The chemical problem at this site was how to cover a mostly helical surface that mixes acidic and polar side chains with aromatic and aliphatic ones. Burying a charge without a partner is costly, and so is leaving greasy surface in water. The target was a retrotransposon gag domain-containing protein from Sesamum, possibly just one domain of it.

Target sequence: MADELPLNLKEPNLPKYDGTTDPQEHLSCFENIALLHRYTAGVKCRVFVNTFTRLAQQWFNQLPSGSIRSFGEFWSLFLHHFASSK

Starting binder, a 79-residue minibinder: PSPEEMRRRRKRNADQIMNQFYALRREIERDPSLREEYLEELYQRIAVIDHLLSSEYVSEETRERLRRAKEEAERLAAQ

Computed backbone of the complex, before any changes:
Amino acid sequence: MADELPLNLKEPNLPKYDGTTDPQEHLSCFENIALLHRYTAGVKCRVFVNTFTRLAQQWFNQLPSGSIRSFGEFWSLFLHHFASSK
Amino acid sequence: PSPEEMRRRRKRNADQIMNQFYALRREIERDPSLREEYLEELYQRIAVIDHLLSSEYVSEETRERLRRAKEEAERLAAQ
């Protein structure tokens, strides 16, 4: 079984997120692209994960299976972890 | 990053999210049928605005702009 998601949707040139830069900026850029391409909520989650490298990938891999039920919940967890408290 | 850099970043973030909302609003004003298609996008922007409003690095001037944009987005979503 392949470790990667099927690539039925060809993603445009999406910036990667390595866990060290401004996560709000990354989310904003992703949301612009998602709006342009009219991603559904399920597609948004999968494509957003595909932007992760290094520390962001490690963080995602540590999340409990099934812990994310919606993109709204996903971005909240993402910002909580990578954005400093203030 | 320094507090000054954080303040610049949060202002940039705020400007970006408000511009995204205003673009959505303009599209809906031109074609009201798009409102239902954009409801999820509206609620997502409202939630990002709320996250920004929780930051200590957002100036009071920028907070007021964000609150107004949030109120407009909420009205539009509730139509």

All structures and binding outcomes here came from computation, not experiment. Every mutation was in the binder, and each trial was built on and compared with the best design so far.

Trial 1 put glutamate in place of Gln20, aspartate in place of Ala47 and asparagine in place of Glu56. The predicted effect on affinity was detrimental, and no reliable pose emerged. Gln20 had hydrogen-bonded to the target's Ser28 and Asn32, Ala47 had rested against its Trp75, and Glu56 had no steady partner. Adding acids to an already acidic site may have been the trouble.

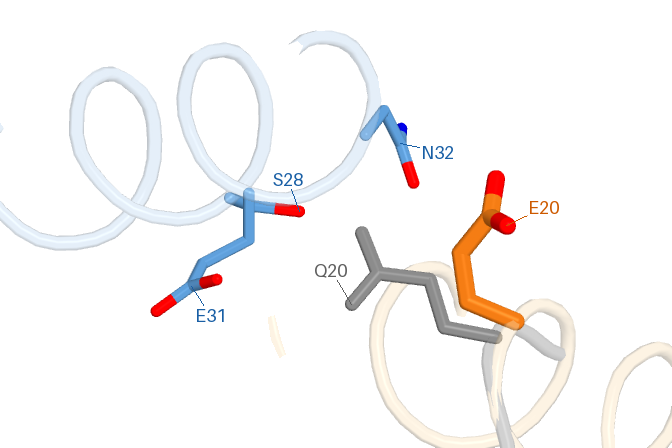
Glutamate (orange) in place of Gln20 (gray), overlaid on the earlier pose with target Ser28, Glu31 and Asn32 (blue). Each close-up shows one of several predicted models, with close polar atoms joined by dashes; the text counts only contacts that most of the models share.

Trial 2 put isoleucine in place of both Gln16 and Leu52, and phenylalanine in place of Tyr38. Predicted engagement of the target waned. The variant could not be placed confidently, but isoleucine cannot make Gln16's hydrogen bond to the target's Glu25. Leu52 had leaned on target Gln24, while Tyr38 had been peripheral.

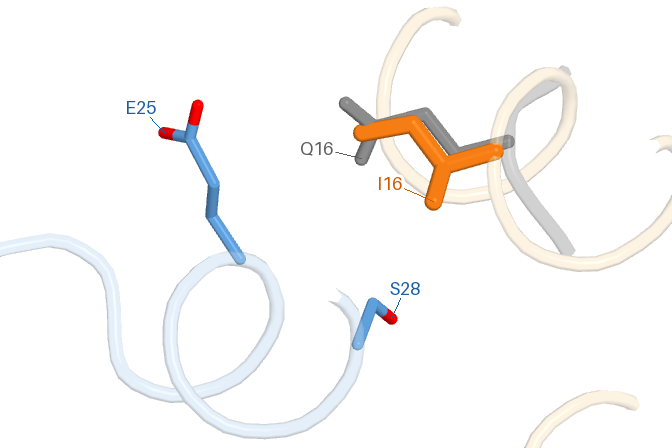
Isoleucine in place of Gln16, with target Glu25 and Ser28.

Trial 3 put phenylalanine in place of Gln44, on the second helix. Recognition was predicted to improve, and this became the best design so far. The glutamine had lain against the target's Phe71, whereas the ring met its Leu27, Glu31 and Trp75. Covering this partly hydrophobic patch apparently outweighed the hydrogen bonds that the binder's Gln20 lost.

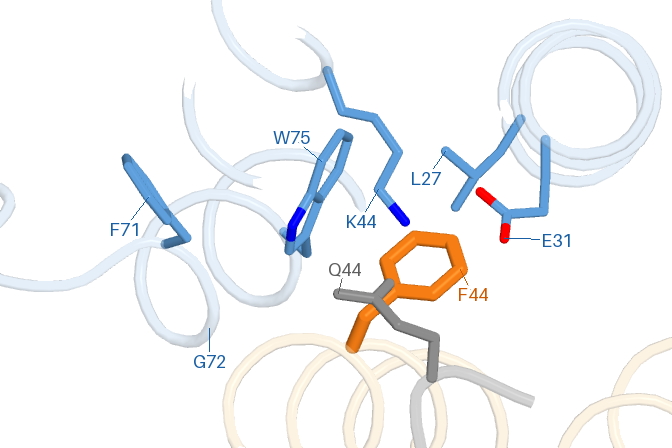
Phenylalanine in place of Gln44, with target Leu27, Glu31, Phe71 and Trp75.

Trial 4 put glycine in place of Glu40, tyrosine in place of Phe44 and valine in place of Ala69. The expected effect on affinity was strongly detrimental, with no trustworthy pose. Glu40 had touched the target's Ala41 and Phe71, while Ala69 had no steady contact. Glycine could have removed that packing and loosened the helix carrying position 44, though no mutation was isolated.

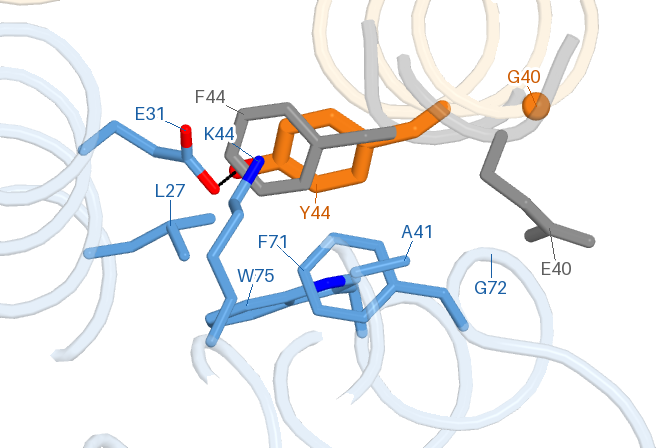
Tyrosine in place of Phe44 and glycine in place of Glu40, with target Leu27, Ala41, Phe71 and Trp75.

Trial 5 put arginine in place of Asn13, tyrosine in place of Phe44 and leucine in place of Ala77. Modelled engagement intensified greatly, and all three were carried forward in the best design so far. Asn13 had hydrogen-bonded to the target's Glu25; the longer arginine bonded to its Gln24, lay against Ser28 and formed a salt bridge with Glu31. Tyr44 kept the ring's packing, reached target Lys44 and added a hydrogen bond to Glu31. The binder's Gln20 also bonded to that glutamate, while Arg10 and Ser55 caught the backbone of target Lys86. Leu77 made no steady contact.

Surrounding Glu31 with donors and a positive charge was a plausible explanation, but the credit belonged to the set. Tyrosine alone was therefore unlikely to explain the previous trial.

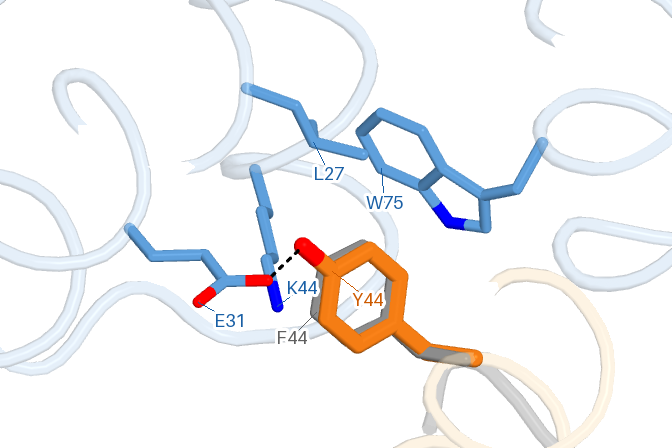
Tyrosine in place of Phe44, with target Leu27, Glu31, Lys44 and Trp75.

Trial 6 put lysine in place of Gln20, leucine in place of Val48 and phenylalanine in place of Leu52. Recognition was predicted to deteriorate sharply, and the pose became uncertain. Gln20 had bonded to the target's Glu31, while the other two had only grazed the area around its Gln24. Lysine should suit an acid, so crowding by the larger hydrophobic residues was one possibility.

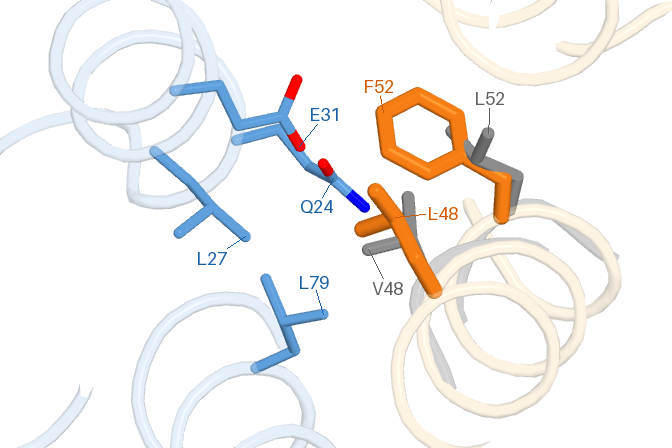
Leucine in place of Val48 and phenylalanine in place of Leu52, overlaid on the earlier pose with target Gln24, Leu27 and Leu79.

Trial 7 put methionine in place of Arg9, lysine in place of Arg10 and arginine in place of Gln16. The computed effect on affinity was very detrimental, leaving no dependable pose. Both original arginines had formed salt bridges with the target's Asp22, and Gln16 had bonded to its Ser28. Methionine lacks the charge, and lysine offers fewer hydrogen-bonding directions than arginine.

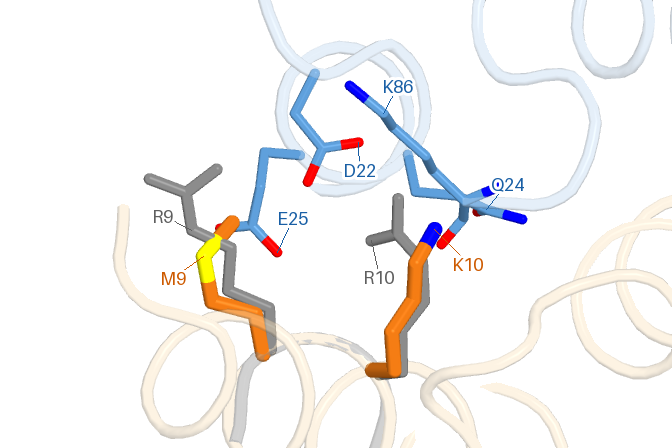
Methionine in place of Arg9 and lysine in place of Arg10, overlaid on the earlier pose with target Asp22, Glu25 and Lys86.

Trial 8 put histidine in place of Tyr57, in the loop after the second helix. Predicted engagement waned badly, and the binder could not be placed reliably. Tyrosine had lain against the target's terminal Lys86. A smaller, more polar ring might cover that lysine less well.

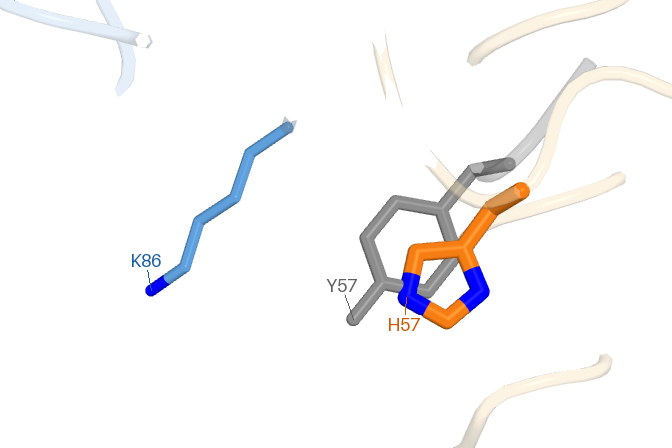
Histidine in place of Tyr57, overlaid on the earlier pose with target Lys86.

Trial 9 put lysine in place of Arg12 and leucine in place of both Arg13 and Tyr44. Recognition was expected to deteriorate greatly, and no convincing pose remained. Arg12 had paired with the target's Glu25, which lysine might still manage. Neither leucine, however, could supply the salt bridge or hydrogen bond that Arg13 and Tyr44 had offered its Glu31.

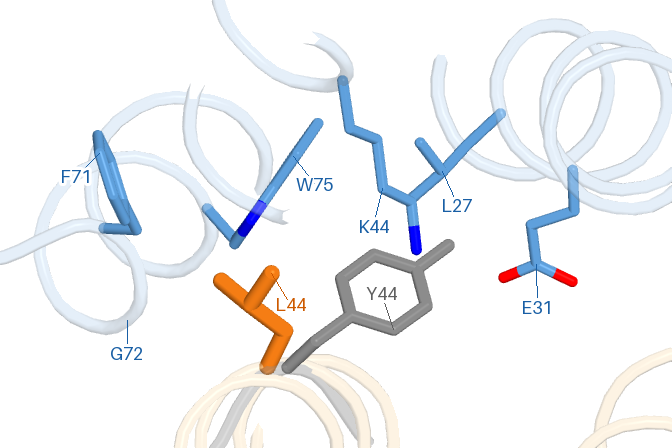
Leucine in place of Tyr44, overlaid on the earlier pose with target Leu27, Glu31 and Trp75.

Trial 10 put leucine in place of Arg10, methionine in place of Arg13 and lysine in place of Glu40. The predicted effect on affinity was severely detrimental, with the pose unresolved. The arginines had paired with the target's Asp22 and Glu31, which uncharged replacements cannot do. Position 40, previously against target Ala41, also reversed its charge.

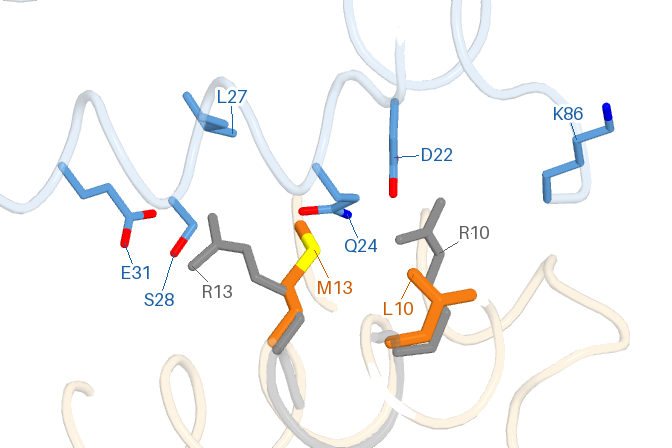
Leucine in place of Arg10 and methionine in place of Arg13, overlaid on the earlier pose with target Asp22, Gln24 and Glu31.

Trial 11 put threonine in place of Glu56. Modelled engagement waned markedly. The backbone hydrogen bond from this position to the target's Ser85 disappeared, as did the contacts of the binder's Arg10 and Tyr57 with target Lys86. Since any residue could in principle supply that backbone bond, the branched threonine probably altered the loop's shape.

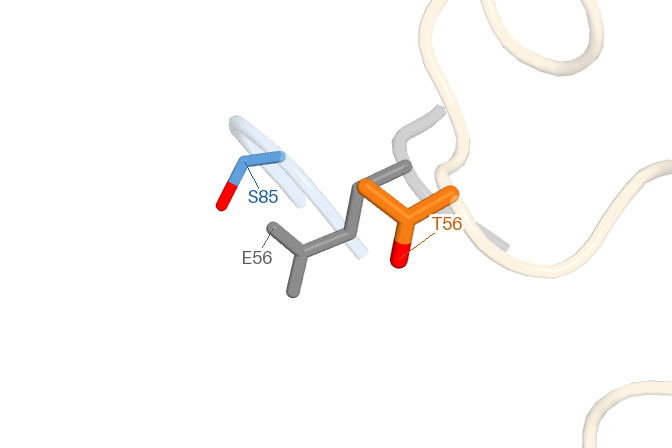
Threonine in place of Glu56, with target Ser85.

Trial 12 put aspartate in place of Met6, histidine in place of Arg13 and lysine in place of Gln20. Recognition was predicted to deteriorate steeply, without a credible pose. Histidine is shorter than arginine and mostly neutral, so it was unlikely to keep the salt bridge to the target's Glu31, also Gln20's partner. Aspartate brought negative charge to where Met6 had brushed target Asp22.

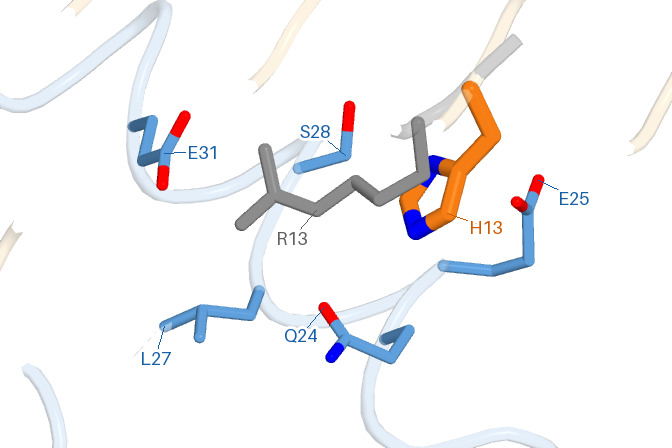
Histidine in place of Arg13, overlaid on the earlier pose with target Gln24, Ser28 and Glu31.

Trial 13 put glutamate in place of Ala47, isoleucine in place of Val48 and phenylalanine in place of His51. The expected effect on affinity was strongly detrimental, and the binder shifted. His51 had hydrogen-bonded to the target's Gln24 and Ser84 backbone while nestling against Leu79, His80 and Ala83. Phe51, unable to make those bonds, settled on target Trp75 along with Ile48. Glu47 only skimmed the tryptophan that alanine had fitted against, and the binder's Arg10 lost its salt bridge to target Asp22.

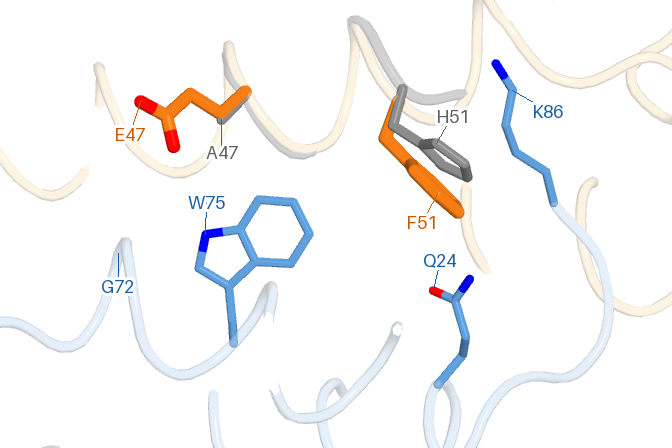
Phenylalanine in place of His51 and glutamate in place of Ala47, with the old binder overlaid on the new pose near target Gln24 and Trp75.

Trial 14 put glutamine in place of Met6. Predicted engagement waned substantially. Methionine had only brushed the target's Asp22 and Lys86, and glutamine found no steady partner. Elsewhere, the binder's Arg9, His51 and Ser55 lost contacts with target Asp22, His80 and Lys86, respectively. Position 6's own contacts did not explain so large an effect.

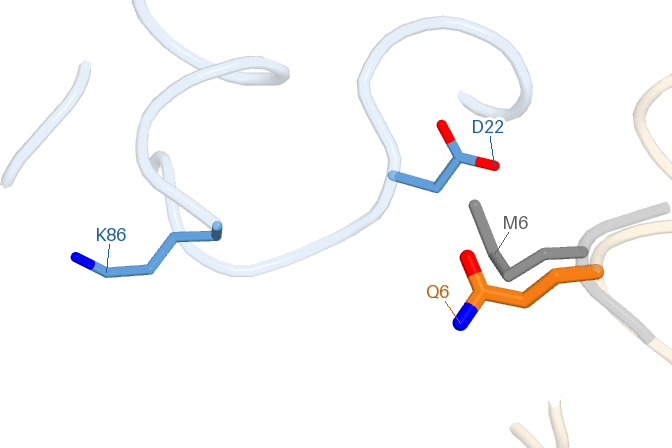
Glutamine in place of Met6, with target Asp22 and Lys86.

Trial 15 put valine in place of Glu41, arginine in place of His51 and alanine in place of Ser55. Recognition was expected to deteriorate greatly, and no pose was dependable. Valine could not keep the salt bridge to the target's Lys44, and alanine lacked a hydroxyl to offer its Lys86 backbone. Arginine may also have been too long for the histidine's niche.

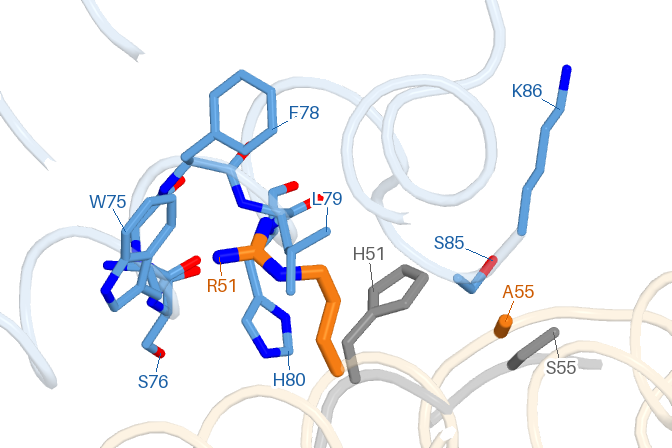
Arginine in place of His51 and alanine in place of Ser55, overlaid on the earlier pose with target Leu79, His80 and Lys86.

Trial 16 put glutamate in place of Gln20, asparagine in place of His51 and lysine in place of Ser54. The computed effect on affinity was highly detrimental. Glu20 set a like charge beside the target's Glu31, where glutamine had made a hydrogen bond. Asn51 kept target Gln24 and Leu79 but lost His80, Ala83 and Ser84, while position 54 stayed marginal. Repulsion and thinner packing probably both contributed.

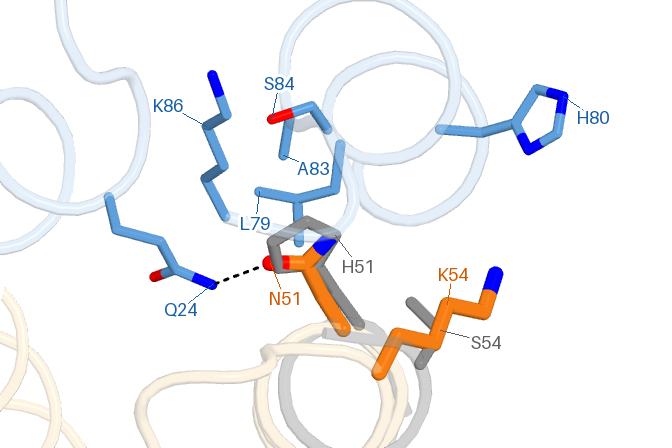
Asparagine in place of His51 and lysine in place of Ser54, with target Gln24, Leu79, His80 and Ser84.

Trial 17 put tryptophan in place of Ile17, asparagine in place of Glu40 and proline in place of Glu41. Modelled engagement waned severely, with no reliable placement. The glutamates had met the target's Ala41 and Lys44. Proline removed the charge and could have distorted the helix, while tryptophan added bulk where isoleucine had just grazed target Glu31.

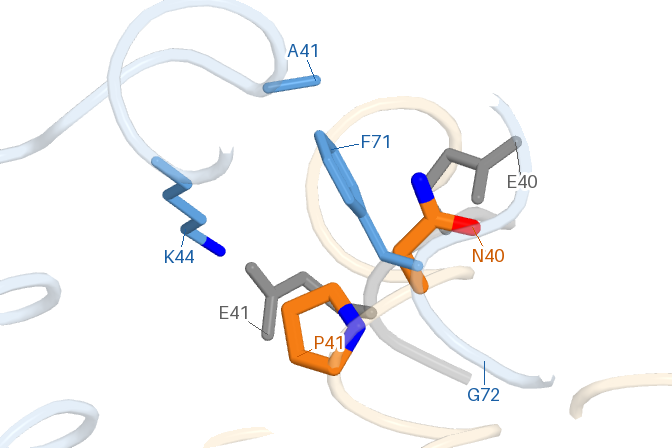
Asparagine in place of Glu40 and proline in place of Glu41, with target Ala41 and Lys44.

Trial 18 put glutamate in place of Arg13. Recognition was predicted to deteriorate sharply, and the pose was left in doubt. This lone mutation exchanged the salt-bridge partner of the target's Glu31 for a like charge. Together with the neutral replacements tried earlier, it suggested that a long, positive side chain mattered here.

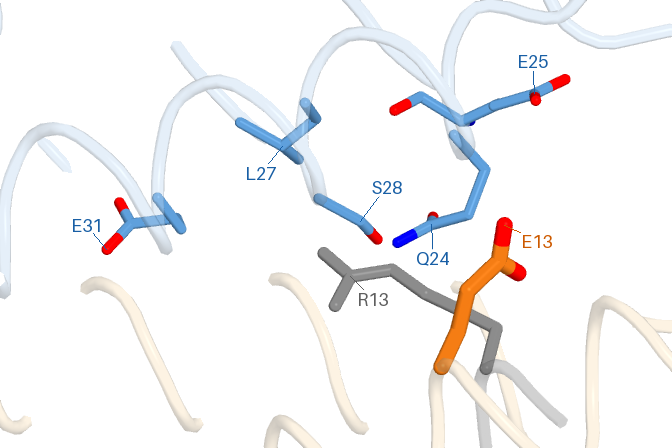
Glutamate in place of Arg13, with target Gln24, Glu25 and Glu31.

Trial 19 put asparagine in place of Arg9, aspartate in place of Glu41 and glutamate in place of Leu52. The predicted effect on affinity was very detrimental, and no pose could be trusted. Asparagine could not keep the salt bridge to the target's Asp22, and aspartate might have fallen short of its Lys44. Glu52 added charge where leucine had lightly touched target Gln24.

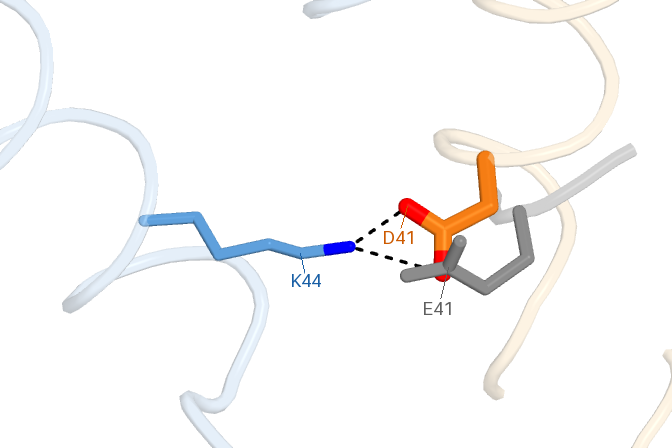
Aspartate in place of Glu41, with target Lys44.

The best design overall came from trial 5, differing from the start by Arg13, Tyr44 and Leu77. It had a confidently modelled interface and far better predicted binding than the starting design.

Final binder: PSPEEMRRRRKRRADQIMNQFYALRREIERDPSLREEYLEELYYRIAVIDHLLSSEYVSEETRERLRRAKEEAERLLAQ

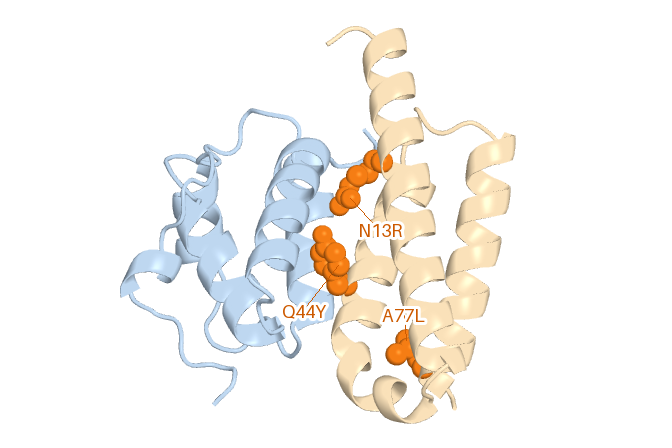
The final complex, with the target pale blue, the binder pale orange and the changed side chains as orange spheres.

On the binder's first helix, the predictions favored arginines at 9, 10, 12 and 13 facing the target's Asp22, Glu25 and Glu31, with glutamines at 16 and 20 bonding to its Ser28 and Glu31. On the second, they favored an aromatic ring at 44 over target Leu27 and Trp75, with tyrosine also able to bond to Glu31. Around it sat the binder's Glu41 opposite target Lys44, a small Ala47 against target Trp75, and His51, which combined packing with hydrogen bonds. The binder's Ser55, Glu56 and Tyr57 held the target's tail, and Met6 appeared worth keeping.

The predictions disfavored acids facing the target's Glu31, stripping charge from the arginines, replacing His51, and disturbing the loop or the second helix. The evidence was most direct at binder positions 6, 13, 44, 56 and 57, which were each mutated alone; the rest was inferred from contacts and grouped mutations.